The surface covered by this binder lay on the ribonuclease VapC, the toxin of a bacterial toxin-antitoxin pair. It was formed mainly by helices and neighbouring loops, with hydrophobic side chains bordered by charged and polar ones.

Target sequence: MNGDFIWDTNIVIALFKNDEKVISKLKKANQICLPSIVLGELYYGANNSIKKVENTLKINTLANVVNVLHCDKETASFYGAIKYNLKKAGTPIPENDIWIAAVAMQKGLTLVSRDRHFESIPGLSLESW

Starting binder, 63 residues: SEERREEYKRMIKVVDKLIDFVMRLKKKYGGKPGWLKDPLDDALFILAILFFKLKKLVREEEQ

Structure prediction before any mutation:
Amino acid sequence: MNGDFIWDTNIVIALFKNDEKVISKLKKANQICLPSIVLGELYYGANNSIKKVENTLKINTLANVVNVLHCDKETASFYGAIKYNLKKAGTPIPENDIWIAAVAMQKGLTLVSRDRHFESIPGLSLESW
Amino acid sequence: SEERREEYKRMIKVVDKLIDFVMRLKKKYGGKPGWLKDPLDDALFILAILFFKLKKLVREEEQ
């Protein structure tokens, strides 16, 4: 949907660093969604961080105010098709990225990411902020 | 209610302007004085969170 976005992990990290482009873009968005997989990556990063408590608090705070999207059996169907096509094309990407793309395609949302891996997925609506 | 929804929209406009103001302060005073960087960064994050919350409340009032 136009104006509704799903964020990859690197966009959340940019927000935590007060990236001006991300902040400017989020003001024009209708809704921001986060896959549970992205939250998992963020919590793992916080556990590895010297600022564990601070980063965990930021993640919890953000998760309370955005729409968190979960995987279900329909997501799994998108995942299977995406992974098959990536293997056939010889363009493998990390497993978590396949799940993130599957959620985005299932929901018809534009994925926002700085990772070029997603360019290998035909039909994925993708923006870089 | 429609009145509450419009109230949240008015709050969003104020928060939008505050975000712009803090971003301008960061640009003008960035790293000088050093004590100002951390409070401005914290303010900007809190304003972004408030912006997300208000947008969520507007959507909930549209149901």

The structures and binding outcomes described here all came from prediction, and none was measured.

The binder's first helix met the target's Glu20, Ile23 and Lys27, while its second laid hydrophobic side chains against the target's Phe16, Leu26, Leu62 and Val65. Each variant was built on and compared with the template, meaning the best design so far.

Lys26Arg/Lys27Arg was predicted to be affinity-enhancing. Binder Lys26 had only grazed the target's Asn18, and binder Lys27 had made no lasting contact. Both arginines formed salt bridges with the target's Glu20; Arg26 also hydrogen-bonded to the backbone of Asn18, and Arg27 packed against Glu20. Arginine's broad guanidinium group can engage several acceptors at once, which probably suited this polar edge. The pair entered the template together.

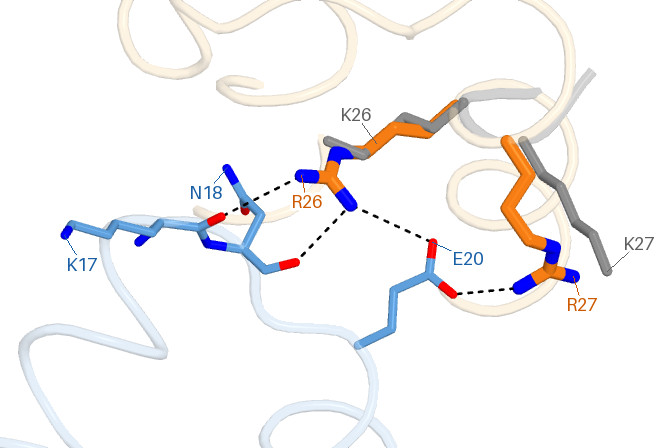
Lys26Arg/Lys27Arg near the target's Lys17, Asn18 and Glu20, with old side chains in gray, new ones in orange and target residues in blue. Only one of the repeated predictions is pictured each time, with dashes for its possible hydrogen bonds; the text goes by what most predictions agree on, which may be fewer bonds.

Relative to the new template, Arg26Met/Lys37Arg lowered predicted affinity. Methionine, which has no charge or side-chain hydrogen-bond donor, gave up the bonds to the target's Glu20 and Asn18 and merely brushed the latter. Binder position 37 had no steady contact with either side chain, so losing Arg26 was the likelier cause.

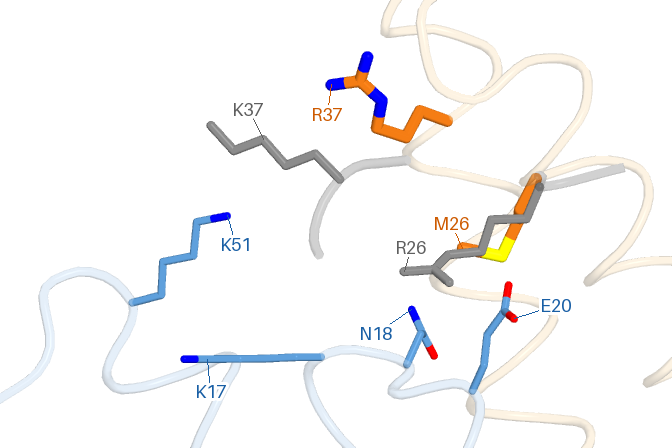
Arg26Met/Lys37Arg, with the target's Lys17, Asn18, Glu20 and Lys51.

Carrying Arg27Leu/Trp35Phe, the binder was expected to attach less firmly. Leucine scarcely reached the target's Glu20, where arginine had supplied packing and a salt bridge. Neither aromatic residue at binder position 35 engaged the target. The result suggested that Glu20 needed a polar partner here, although an effect of Phe35 on the binder's fold could not be excluded.

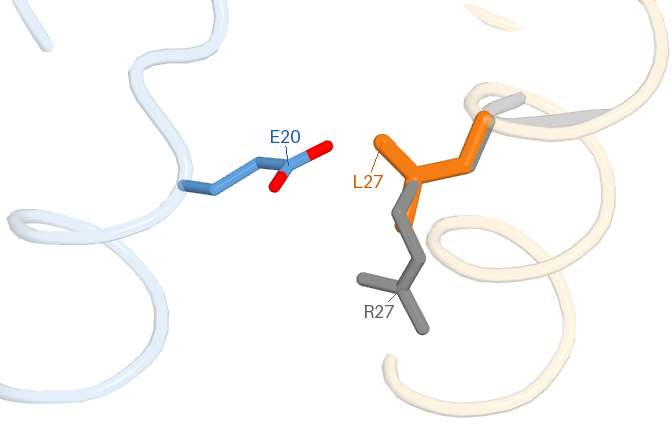
Arg27Leu beside the target's Glu20.

The prediction for Ile49Tyr was strongly affinity-reducing. Isoleucine had packed against the target's Thr61, Leu62 and Val65, whereas tyrosine kept Thr61 and Val65 but lost Leu62. That change alone seemed small for so large a penalty; the long, rigid ring may have fitted poorly against the target helix.

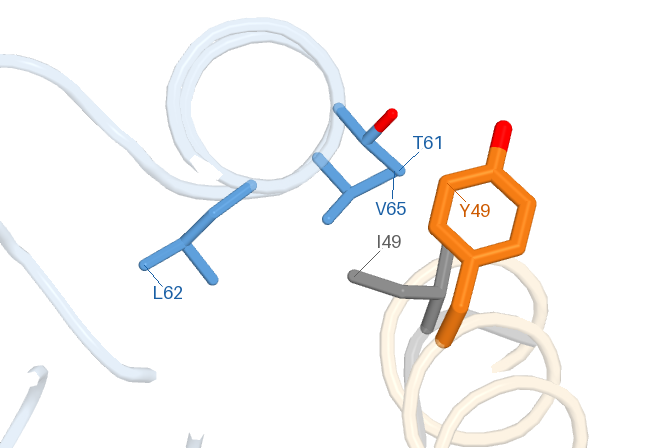
Ile49Tyr with the target's Thr61, Leu62 and Val65.

With the template as the baseline, Phe45Trp/Ala48Thr raised predicted affinity. Tryptophan kept phenylalanine's contacts with the target's Phe16 and Lys58 and extended to Leu15 and Thr61. Threonine packed against the target's Leu26, where alanine had only skimmed Leu15. Both larger side chains plausibly filled spare room, though their contributions were not separated. Binder Arg59 lost its hydrogen bond to the backbone of the target's Asn30, but the variant still became the template.

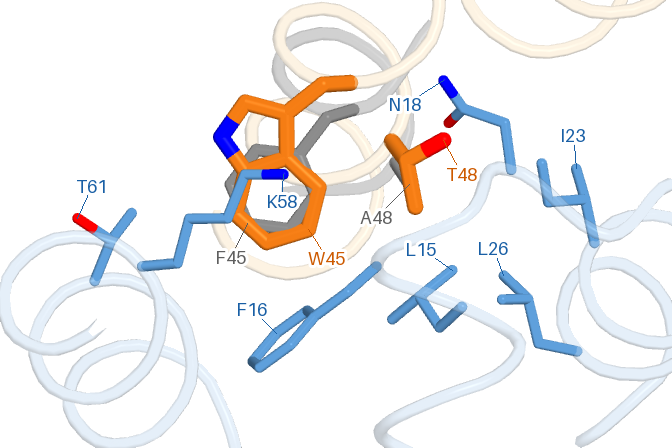
Phe45Trp/Ala48Thr among the target's Leu15, Phe16, Asn18, Ile23, Leu26, Lys58 and Thr61.

With Met23Ile, the binder was predicted to hold on about as firmly as before. Methionine had lain against the target's Glu20 and Ile23, and the shorter isoleucine retained only Glu20. The lost contact apparently mattered little, and the template kept methionine.

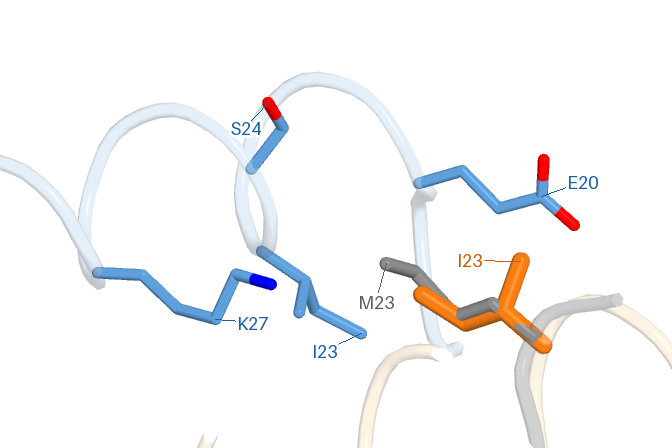
Met23Ile facing the target's Glu20, Ile23, Ser24 and Lys27.

Arg27Gln/Arg59Gln came out as affinity-neutral in the prediction. Gln27 replaced arginine's packing and salt bridge at the target's Glu20 with a hydrogen bond. Gln59 made only glancing contact with the target's Asn30 and Gln31, where arginine had packed on Gln31. Set beside the leucine variant, this suggested that a neutral hydrogen-bond donor could serve at position 27. Neither substitution was kept.

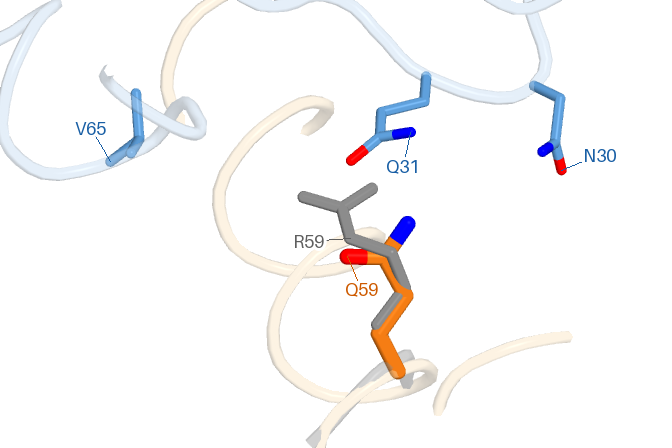
Arg59Gln near the target's Asn30, Gln31 and Val65.

Against the same template, Phe52Met increased predicted affinity. Phenylalanine had contacted the target's Trp7, Leu26, Ile32, Leu62, Val65 and Val66, and methionine kept all but Trp7 and Val66. Elsewhere, binder Arg59 regained its hydrogen bond to the Asn30 backbone, while Arg27 stopped packing on Glu20. Touching more residues was therefore no guarantee of a better fit: flexible methionine may have settled into this hydrophobic pocket with less strain than a ring. Met52 was carried forward.

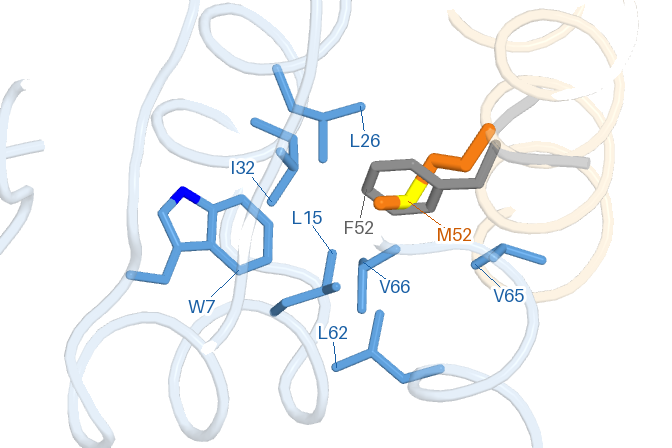
Phe52Met amid the target's Trp7, Leu15, Leu26, Ile32, Leu62, Val65 and Val66.

Bearing Met23Ile/Lys53Ala, the binder was expected to attach with roughly equal firmness. Either residue at binder position 23 rested on the target's Glu20. Alanine lost most of lysine's contact with the target's Val65, while binder Ile49 picked up Leu62, a contact that had lapsed in the template. These shifts were perhaps minor or offset each other, and the template stood.

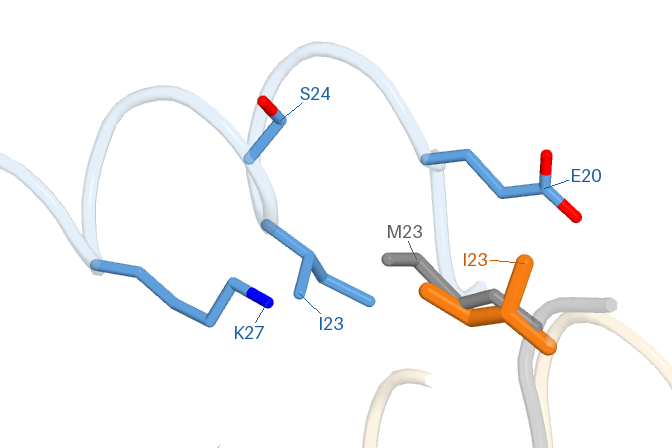
Met23Ile alongside the target's Glu20, Ile23, Ser24 and Lys27.

Thr48Gly/Phe51Leu was computed to be affinity-reducing. Both original residues had packed against the target's Leu26. Glycine made no steady contact, and leucine held only the target's Lys27. Binder Asp16 also lost its packing on Lys27, and Met52 its contact with Ile32. New hydrogen bonds from binder Lys55 to the backbone of Leu26 and Lys27, and renewed packing of Arg27 on Glu20, did not compensate. Uncovering Leu26 was a plausible cause, as was glycine's tendency to destabilize helices.

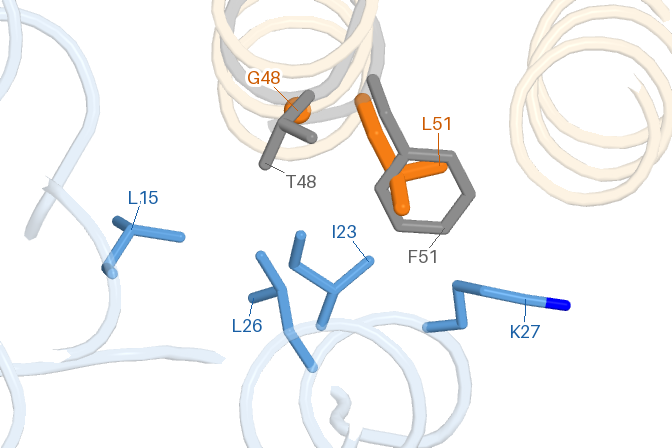
Thr48Gly/Phe51Leu with the target's Leu15, Ile23, Leu26 and Lys27.

Asp41Glu left predicted affinity near the template's baseline. The binder's backbone at this position already hydrogen-bonded to the target's Asn18, and the longer glutamate added a side-chain bond. Binder Arg26 also gained packing on Asn18 and a bond to the target's Lys17 backbone. Exposed hydrogen bonds compete with water, which may explain why these brought no clear benefit. Aspartate stayed.

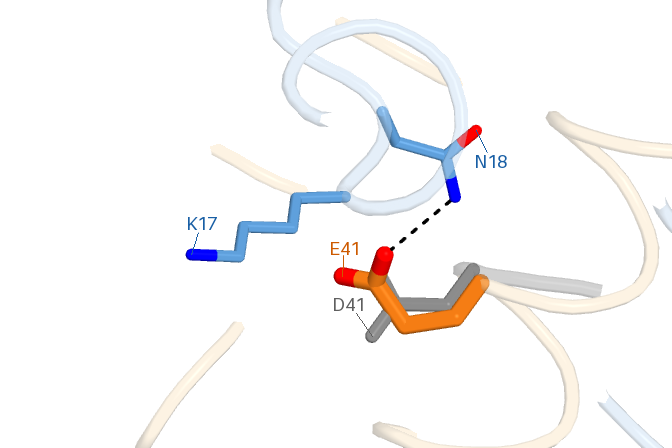
Asp41Glu beside the target's Lys17 and Asn18.

Carrying Glu7Met, the binder was predicted to attach just about as firmly. Neither side chain had a lasting contact with the target, so removing this charge apparently made little difference. The substitution was not retained.

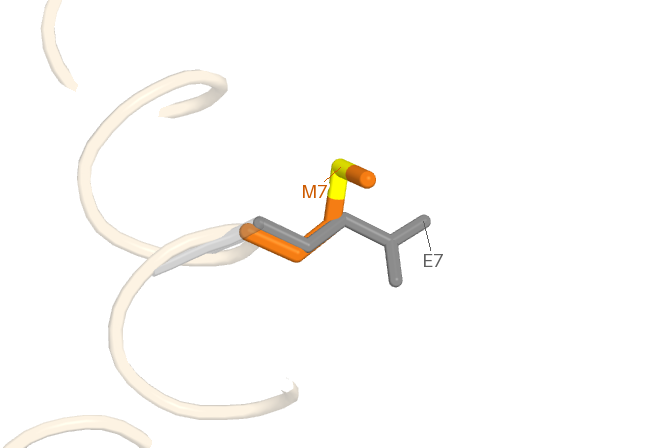
Glu7Met, with no target residue near enough to be drawn.

Met23Ile, now alone on the Met52 template, was again predicted to be affinity-neutral. Both side chains packed on the target's Glu20, consistent with a position tolerant of either hydrophobic shape. Methionine remained.

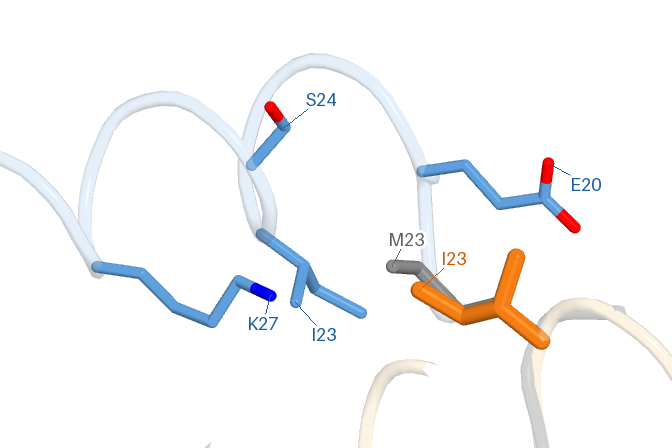
Met23Ile opposite the target's Glu20, Ile23, Ser24 and Lys27.

Compared with the template, Leu44Trp/Arg59Gln lowered predicted affinity sharply. Tryptophan kept leucine's contacts with the target's Asn18 and Ile23 and added Glu20, but binder Asp41 lost its backbone hydrogen bond to Asn18. Gln59 preserved the bond to the target's Asn30 backbone while losing the packing on Gln31. Because Gln59 had been tolerated in an earlier pair, suspicion fell on the bulky tryptophan, which may have crowded the region around Asn18.

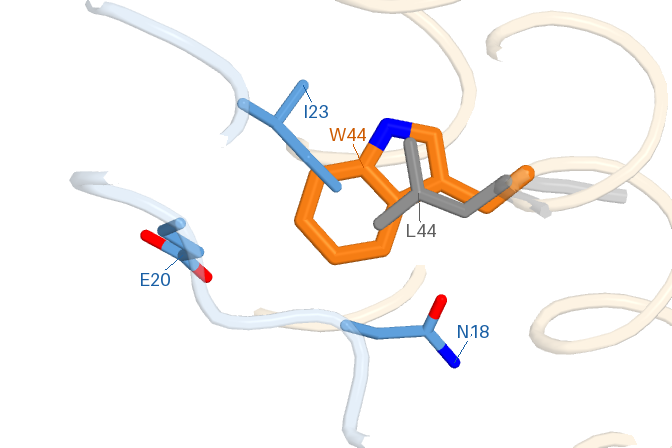
Leu44Trp with the target's Asn18, Glu20 and Ile23.

With Leu44Ser/Trp45Lys, the binder was expected to hold the target less firmly. Serine traded leucine's packing on the target's Asn18 and Ile23 for a hydrogen bond to Asn18. Lysine abandoned tryptophan's contacts with the target's Leu15, Phe16, Lys58 and Thr61, and put a positive charge near Lys58. It packed on Asn18 instead, as did binder Arg26. Lost hydrophobic burial and charge repulsion probably outweighed these gains.

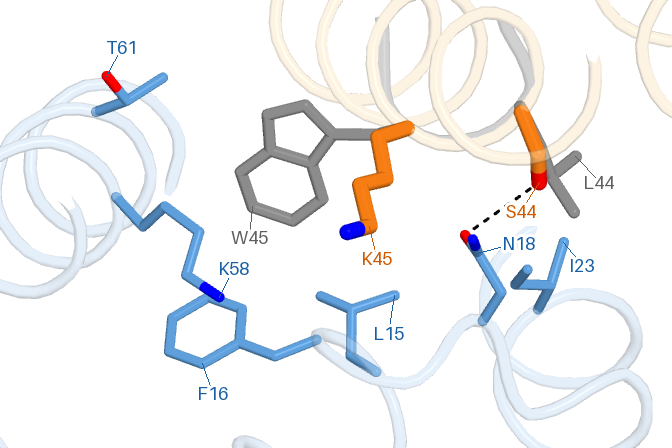
Leu44Ser/Trp45Lys among the target's Leu15, Phe16, Asn18, Ile23, Lys58 and Thr61.

The computed verdict on Asp20Thr/Met52Phe was affinity-reducing. Threonine turned aspartate's salt bridge with the target's Lys27 into a hydrogen bond. Phenylalanine restored the contacts with the target's Trp7 and Val66, and binder Arg27 packed on Glu20 again. The result agreed with the earlier preference for Met52, leaving the separate cost of Thr20 unknown.

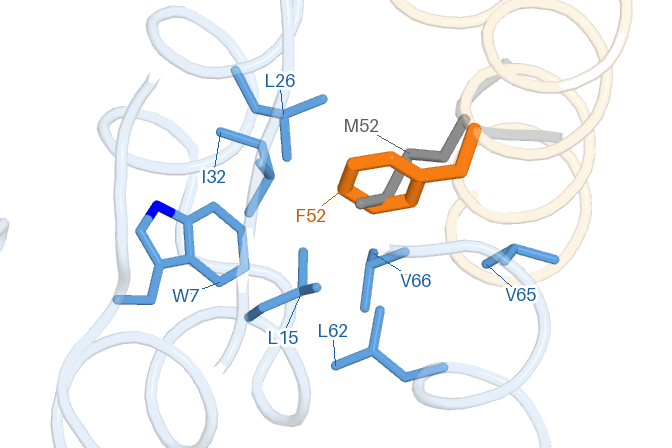
Met52Phe surrounded by the target's Trp7, Leu15, Leu26, Ile32, Leu62, Val65 and Val66.

The best design overall carried Lys26Arg/Lys27Arg/Phe45Trp/Ala48Thr/Phe52Met. It was predicted to bind far better than the starting design, with a confidently modelled interface.

Final binder: SEERREEYKRMIKVVDKLIDFVMRLRRKYGGKPGWLKDPLDDALWILTILFMKLKKLVREEEQ

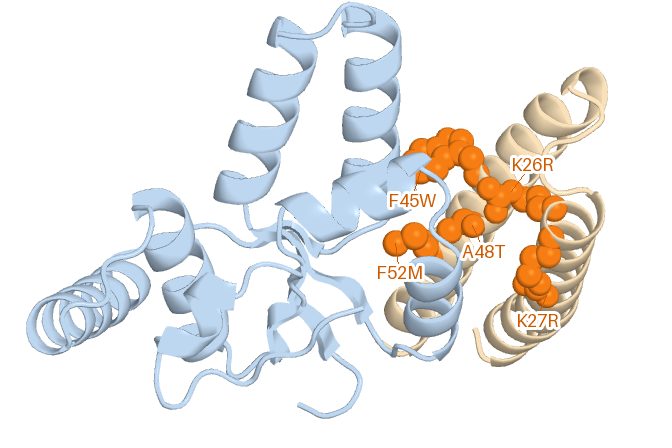
The whole final complex, with the target in pale blue, the binder in pale orange and the side chains that differ from the start as orange spheres.

For this target, the predictions favored a closely fitted hydrophobic face on the binder's second helix. This meant leucine at position 44 against the target's Asn18 and Ile23, tryptophan at 45 by Leu15 and Phe16, threonine at 48 and phenylalanine at 51 over Leu26, compact isoleucine at 49 against Thr61 and Val65, and flexible methionine at 52 among Leu26, Ile32, Leu62 and Val65.

Around that face, they favored arginine at binder position 26 and arginine, or possibly glutamine, at 27 toward the target's Glu20. Binder Asp16 and Asp20 paired with the target's Lys27, while Lys55, Lys56 and Arg59 bonded to the target's backbone. The substitutions tried at 7, 23, 41 and 53 made little difference.

The predictions disfavored tyrosine at 49 and phenylalanine at 52. With less certainty, since the changes came in pairs, they also disfavored tryptophan at 44, nonpolar residues at 26 and 27, a positive charge at 45 beside the target's Lys58, and smaller side chains that left the target's Ile23 or Leu26 uncovered.